Designing a minibinder against YfcL

The target is the YfcL protein from Polynucleobacter: MEVNQLTEELNAWVAGDQDTHILIMSFRDACEQARLPQKYSDVLEGILSRLESSSLFTEESCSFSKKDLAAALSLWLEKAQQASMKN

The starting binder is: STPLERKVARTRAQLLEAFSFLMNQIPPRIARKFARELRQYQREVMRLFNQYKRLVKNGAPLAAIEAKLQQVKDAKRAFKLFVVEIQLDN

Folding the sequences together gives this model.
């Protein structure tokens, strides 16, 4: 799993330097290629569904909601990295 | 109602919808296992929300209102992270 690349894309997304749909596809692709247990895909999709629906949020709401979603993705990535290393 | 009071109402609705969304993601076995902790997180968010509502009702300074609202948002984030964690760890 390309954890460093995903972390860089996530940081860029928070900074406004990465497209949301590209970020979503990067996480989906990494999860699929790591062949993680189903629960990882299920949790990831729960987080990503908020990203897709939040593309219309207000400036103030977007900024705070963006940090919430980034925190959730960072936690998911940490757990996914640990799971992929046990293979 | 005032603009701040309308924002309080919108915030309450958004929190309740977020609770429903997060709880619906949790498999029933895991929700039962962590039912007490999940309830405690929701109670903490609502406790802070009620303090925020009270500040608005009492005409507190805007800075105090906004600081309390930030505490509500931080507690909601903590709940969301807990929901992610228990699903992946179990």
């Amino acid at each position: 799993m390309e954890v460093n690349q995903l972390t860089e894309e996530l940081n860029a997304w928070v900074a406004g330097d990465q497209d949301t749909h590209i970020l979503i596809m990067s996480f989906r692709d990494a999860c699929e290629q790591a062949r993680l247990p189903q629960k990882y895909s299920d949790v990831l999709e729960g987080i990503l569904s908020r990203l897709e629906s939040s593309s219309l949020f207000t400036e103030e709401s977007c900024s705070f909601s963006k940090k919430d979603l980034a925190a959730a993705l960072s936690l998911w990535l940490e757990k996914a990295q640990q799971a992929s290393m046990k293979n | 109602s005032t603009p701040l009071e309308r924002k309080v109402a919108r915030t309450r609705a958004q929190l309740l919808e977020a609770f429903s969304f997060l709880m619906n993601q949790i498999p029933p076995r895991i929700a039962r296992k962590f039912a007490r902790e999940l309830r405690q997180y929701q109670r903490e968010v609502m406790r802070l929300f009620n303090q925020y509502k009270r500040l608005v009702k009492n005409g507190a300074p805007l800075a105090a209102i906004e600081a309390k609202l930030q505490q509500v948002k931080d507690a909601k984030r903590a709940f969301k992270l807990f929901v992610v964690e228990i699903q992946l760890d179990n």

All structures and outcomes here are computed, not measured, with each effect drawn from a comparison of predicted interfaces.

Trial 1. What do Q70I and L88S, both in the binder's third helix, do together? Prediction: The variant comes out far behind the starting design. Binder Leu88 sits against target Tyr40, Val43, Trp76 and Lys79, a largely hydrophobic patch that a small, polar serine probably cannot fill. Binder Gln70 has no consistent contact to lose, but the mutations are not separated and the variant cannot be placed reliably.

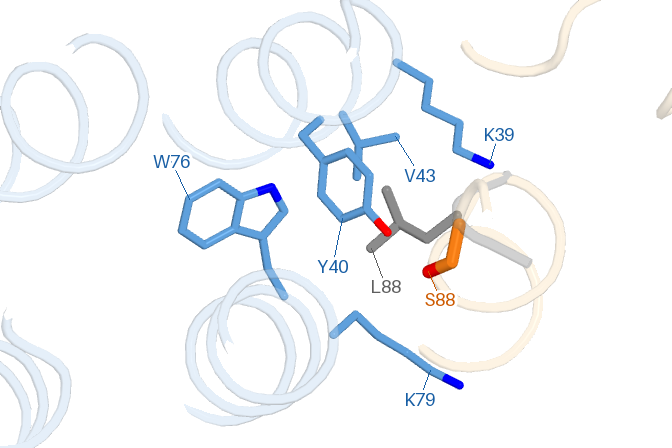
L88S, laid onto the earlier pose, with the old side chain gray, the new one orange and target Lys39, Tyr40, Val43, Trp76 and Lys79 blue. Only one of the repeated predictions is pictured each time, with dashes for its possible hydrogen bonds; the text follows the consensus of the predictions, so the two can differ.

Trial 2. How does Q25T, in the first helix, fare? Prediction: It finishes about level, and the starting design remains the running best. Binder Gln25 touches target Gly46 and hydrogen-bonds to its backbone, while the shorter threonine makes no lasting contact. That bond appears dispensable.

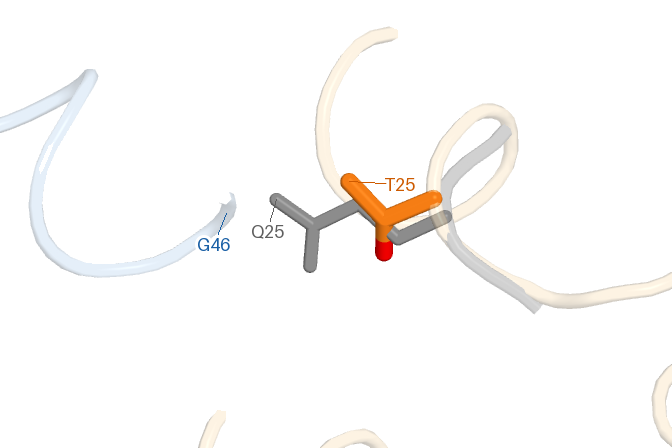
Q25T beside target Gly46.

Trial 3. What follows from Q70I and Q87V in the third helix? Prediction: The pair is predicted to bind worse and is dropped. Binder position 70 still has no regular partner, and valine at 87 rests on target Val43 just as glutamine does. The contacts leave the decline unexplained.

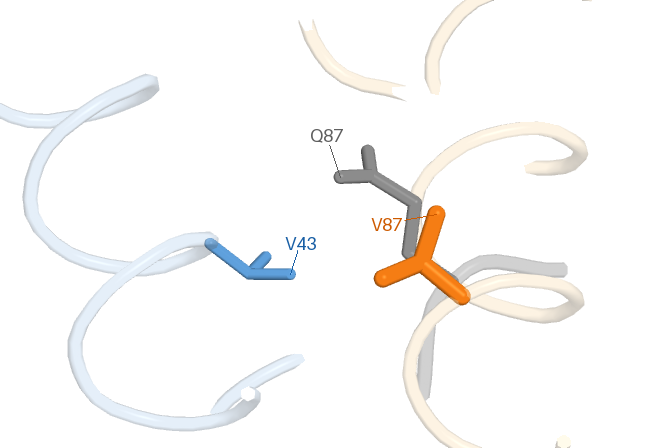
Q87V with target Val43.

Trial 4. What if the third helix takes K80Q and L88A? Prediction: This design falls behind the running best. Binder Lys80 only grazes target Leu69 and Ala72, whereas glutamine lies against target Phe64, Asp68 and Ala72; the first helix also gains contacts with target Cys62. Binder Ala88 keeps the backbone hydrogen bond to target Lys39 and still touches Lys79, but loses Tyr40, Val43 and Trp76. That lost hydrophobic packing may outweigh the gains.

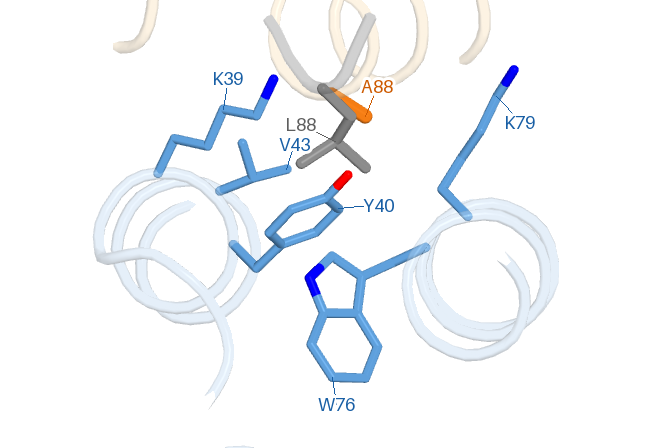
L88A among target Lys39, Tyr40, Val43, Trp76 and Lys79.

Trial 5. Where does D74Q, in the third helix, leave the design? Prediction: Expected binding is essentially unchanged, and the mutation is not kept. Neither aspartate nor glutamine engages the target consistently, which may be why removing the charge matters little.

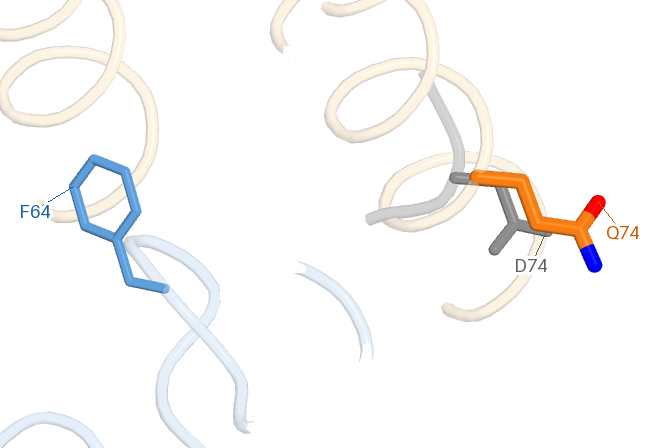
D74Q shown with target Phe64.

Trial 6. What does V84L do in the third helix? Prediction: It comes out behind. Binder Val84 nestles against target Val43, Ile47 and Leu75, and leucine keeps these while adding Ala72 and Trp76. Contacts with target Cys62 and Lys79 also appear elsewhere. More contact is no guarantee of a better fit: the larger side chain may crowd a space that suits valine.

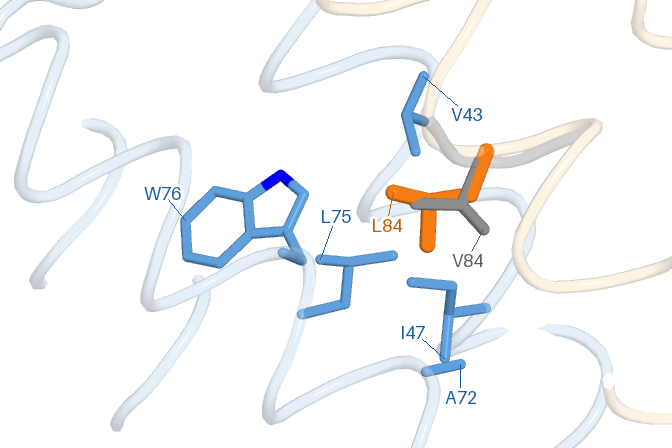
V84L among target Val43, Ile47, Ala72, Leu75 and Trp76.

Trial 7. How do the third-helix mutations L81Q and L88M fare? Prediction: The variant is predicted to bind far worse. In the running best, binder Leu81 covers target Ala71, Ala72 and Leu75, while binder Leu88 fills the patch around target Tyr40 and Trp76. A polar glutamine plausibly suits the first surface poorly, but no dependable pose emerges, and either mutation could be responsible.

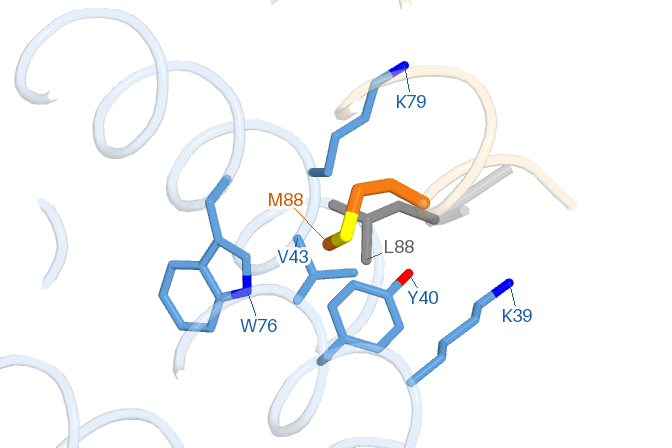
L88M with target Lys39, Tyr40, Val43, Trp76 and Lys79.

Trial 8. What comes of R77K and E85D, which both preserve charge in the third helix? Prediction: Together they put the design behind. Binder Arg77 forms a salt bridge with target Asp68; lysine keeps the touch but loses the bridge. Binder Asp85 gains a bridge to target Lys79, which glutamate only brushes, and new contacts form with target Cys62. Arginine's broad charged group may be worth more than these gains, though it is not tested alone.

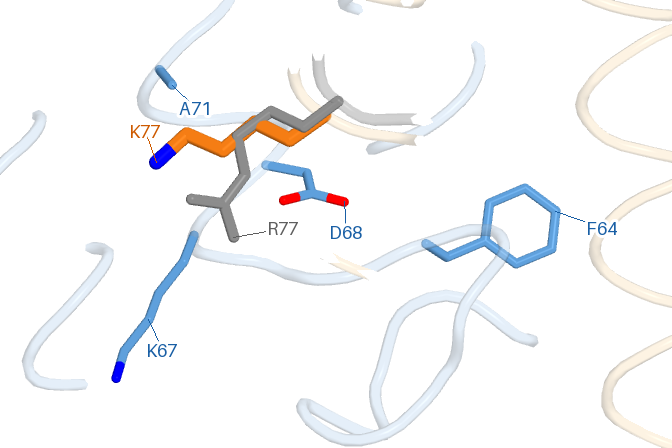
R77K with target Phe64, Lys67, Asp68 and Ala71.

Trial 9. What about F21W in the first helix with L81R in the third? Prediction: The pair lands far behind. Binder Phe21 originally leans on target Arg50, and binder Leu81 on nonpolar target Ala71, Ala72 and Leu75. Burying a charge at 81 could be costly, as could extra bulk at 21, but the variant's placement is too uncertain to tell.

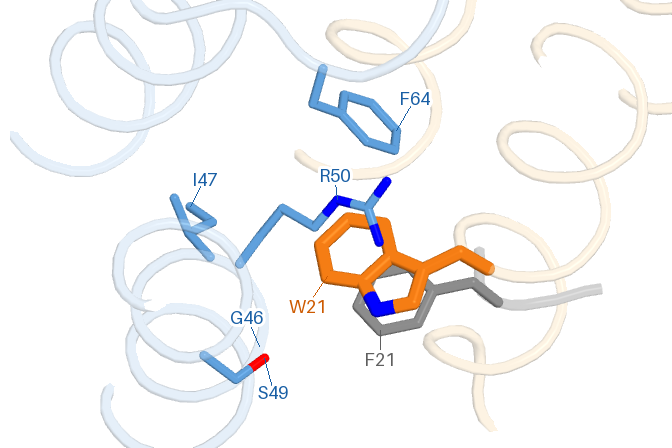
F21W with target Gly46, Ile47, Ser49, Arg50 and Phe64.

Trial 10. What does L88M do alone, near the end of the third helix? Prediction: The design is predicted to bind far worse. Methionine retains leucine's target partners, Lys39, Tyr40, Val43, Trp76 and Lys79, and the first helix even gains contacts with target Cys62 and Phe64. The contacts do not explain the loss; perhaps branched leucine fits better than flexible methionine. This mutation alone could account for much of the decline in trial 7.

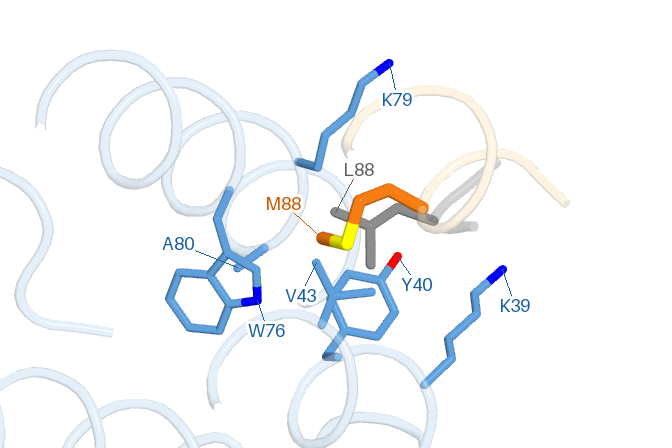
L88M among target Lys39, Tyr40, Val43, Trp76, Lys79 and Ala80.

Trial 11. How does the binder respond to L81S and D89S in its third helix? Prediction: It drops far behind the running best. Serine is probably too small and polar to replace binder Leu81 against target Ala71, Ala72 and Leu75, and it lacks the charge that pairs binder Asp89 with target Lys79. The variant has no trustworthy pose, and the two effects cannot be separated.

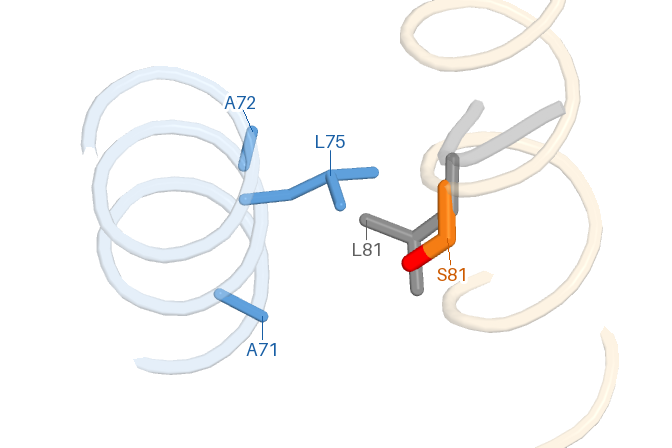
L81S with target Ala71, Ala72 and Leu75.

Trial 12. What happens with N50H in the second helix and Q70E in the third? Prediction: The pair is predicted to bind better, and both mutations enter the running best. Neither position holds a consistent target contact before or after. The only new feature places binder Arg77 near the like charge of target Lys67, which would not normally help, so the contacts do not account for the gain.

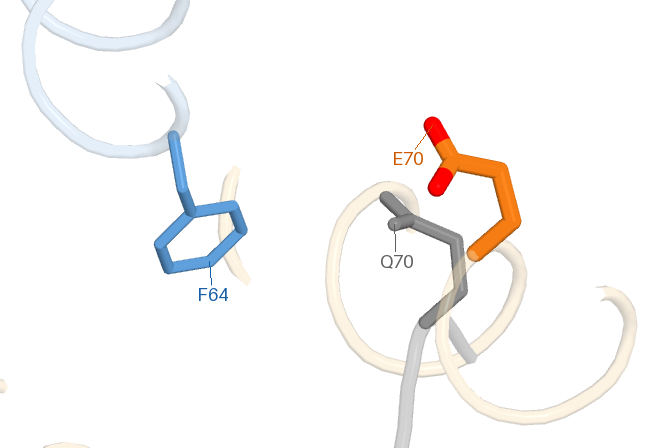
Q70E shown with target Phe64.

Trial 13. What does K73L, in the third helix, do to this new running best? Prediction: The two come out roughly even, so lysine stays. Both side chains lie against target Phe64, and binder Glu70 also reaches that ring in the variant. Lysine's hydrocarbon stem may serve about as well as leucine here.

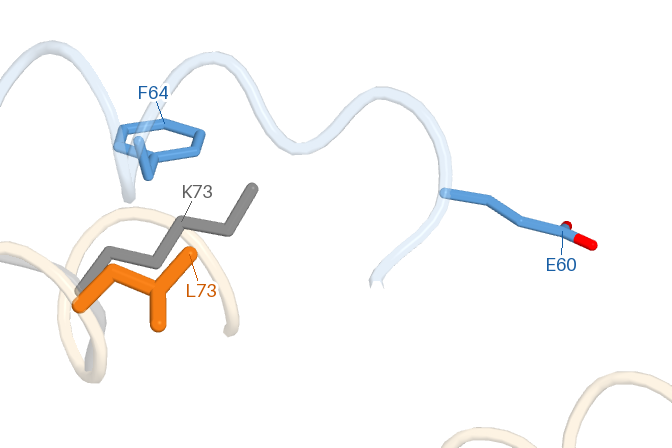
K73L with target Glu60 and Phe64.

Trial 14. How does R10K, in the first helix, compare? Prediction: It makes no clear difference and is not carried forward. Binder Arg10 has no regular partner, and lysine only skims target Glu60, suggesting a peripheral position that accepts either positive side chain.

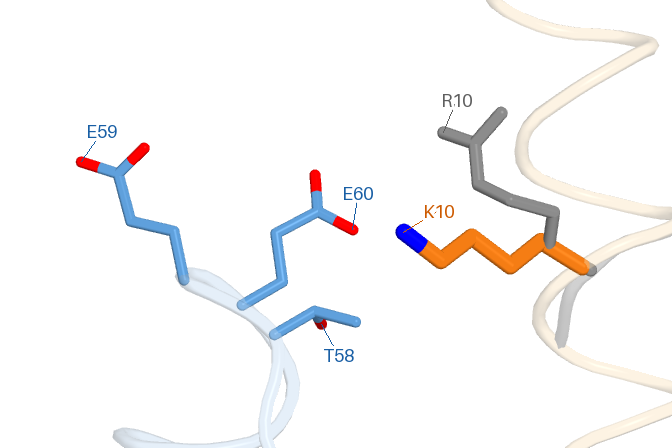
R10K with target Thr58, Glu59 and Glu60.

Trial 15. What is the effect of L88Y in the third helix? Prediction: The variant comes out far behind. Leucine's packing against target Tyr40, Val43, Trp76 and Lys79 gives way to a complex that cannot be modelled with confidence. Tyrosine's rigid ring and hydroxyl may not fit. With the earlier substitutions, this suggests that the site favors leucine's particular size and shape.

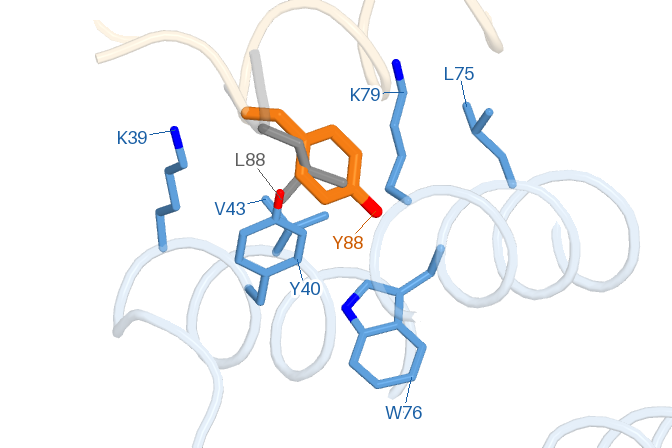
L88Y among target Lys39, Tyr40, Val43, Leu75, Trp76 and Lys79.

Trial 16. Where does K80V, in the third helix, take the design? Prediction: It comes out ahead and joins the running best. Binder Lys80 touches target Ala72, whereas valine meets target Phe64. Binder Ala18 and Leu22 also close on that ring, and binder Glu17 gains a hydrogen bond to target Ser63, while the bond from binder Gln25 to target Gly46 disappears. A compact, uncharged side chain probably lets the two helices enclose the aromatic ring together.

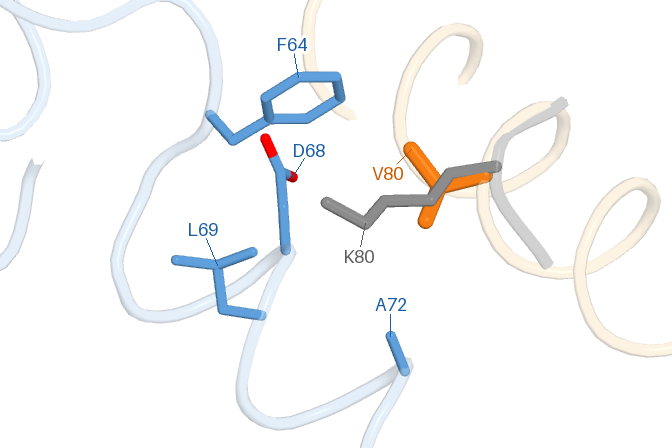
K80V with target Phe64, Asp68, Leu69 and Ala72.

Trial 17. What do E17D in the first helix and V72A in the third do? Prediction: The result is about a tie, and neither is kept. Binder Asp17 preserves the hydrogen bond to target Ser63, packs against it and adds a salt bridge to target Arg50. Binder Gln14 gains a backbone hydrogen bond to the same serine, while binder position 72 has no lasting contact either way. The added polar interactions may only repay the cost of shedding water.

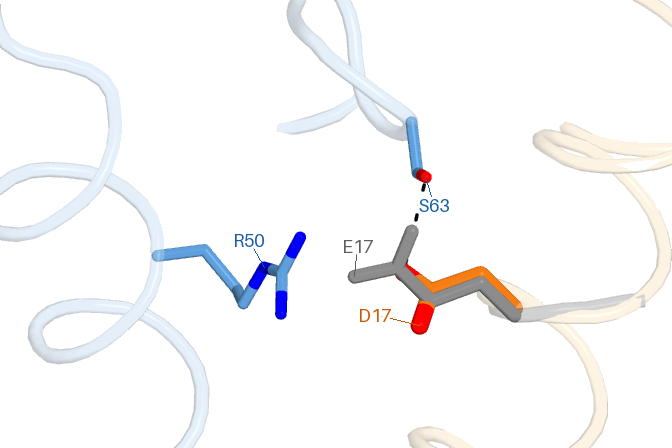
E17D with target Arg50 and Ser63.

The overall best design is the one from trial 16: STPLERKVARTRAQLLEAFSFLMNQIPPRIARKFARELRQYQREVMRLFHQYKRLVKNGAPLAAIEAKLEQVKDAKRAFVLFVVEIQLDN

It carries N50H, Q70E and K80V, is predicted to bind far better than the start, and has a confidently modelled interface.

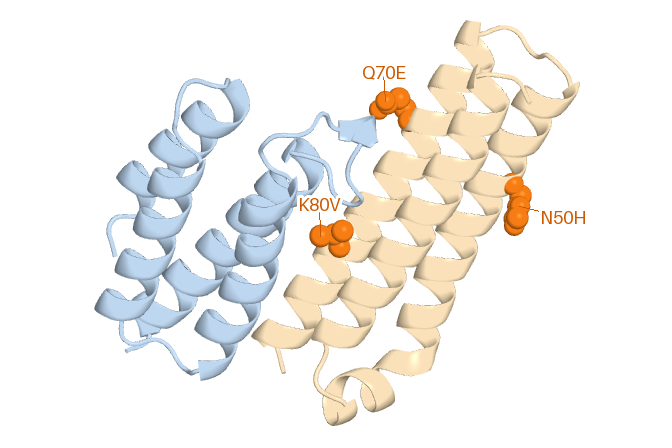
The final complex, with the target pale blue, the binder pale orange and the side chains that differ from the start as orange spheres.

What does this target want from a binder? The predictions favor a helix of closely fitted aliphatic side chains. Binder Leu88 sits against target Tyr40, Val43, Trp76 and Lys79, with a backbone hydrogen bond to Lys39. Binder Val84 meets target Val43 and Leu75, and binder Leu81 covers target Ala71 and Leu75. They also favor a nonpolar enclosure for the target's loop residue Phe64, built from binder Val80, Ala18, Phe21 and Leu22.

Around this core, the favored design has complementary charges: binder Lys76 and Arg77 pair with target Asp68, and binder Asp89 with target Lys79. An acidic side chain at binder position 17 hydrogen-bonds to target Ser63. Binder His50 and Glu70 are favored as a pair, for reasons the contacts do not reveal.

The predictions argue most directly against replacing binder Leu88 or enlarging Val84 to leucine, even when contacts are kept or added. Polar or charged residues at binder position 81, lysine at 77 and valine at 87 also look unfavorable, although each appears only alongside another mutation.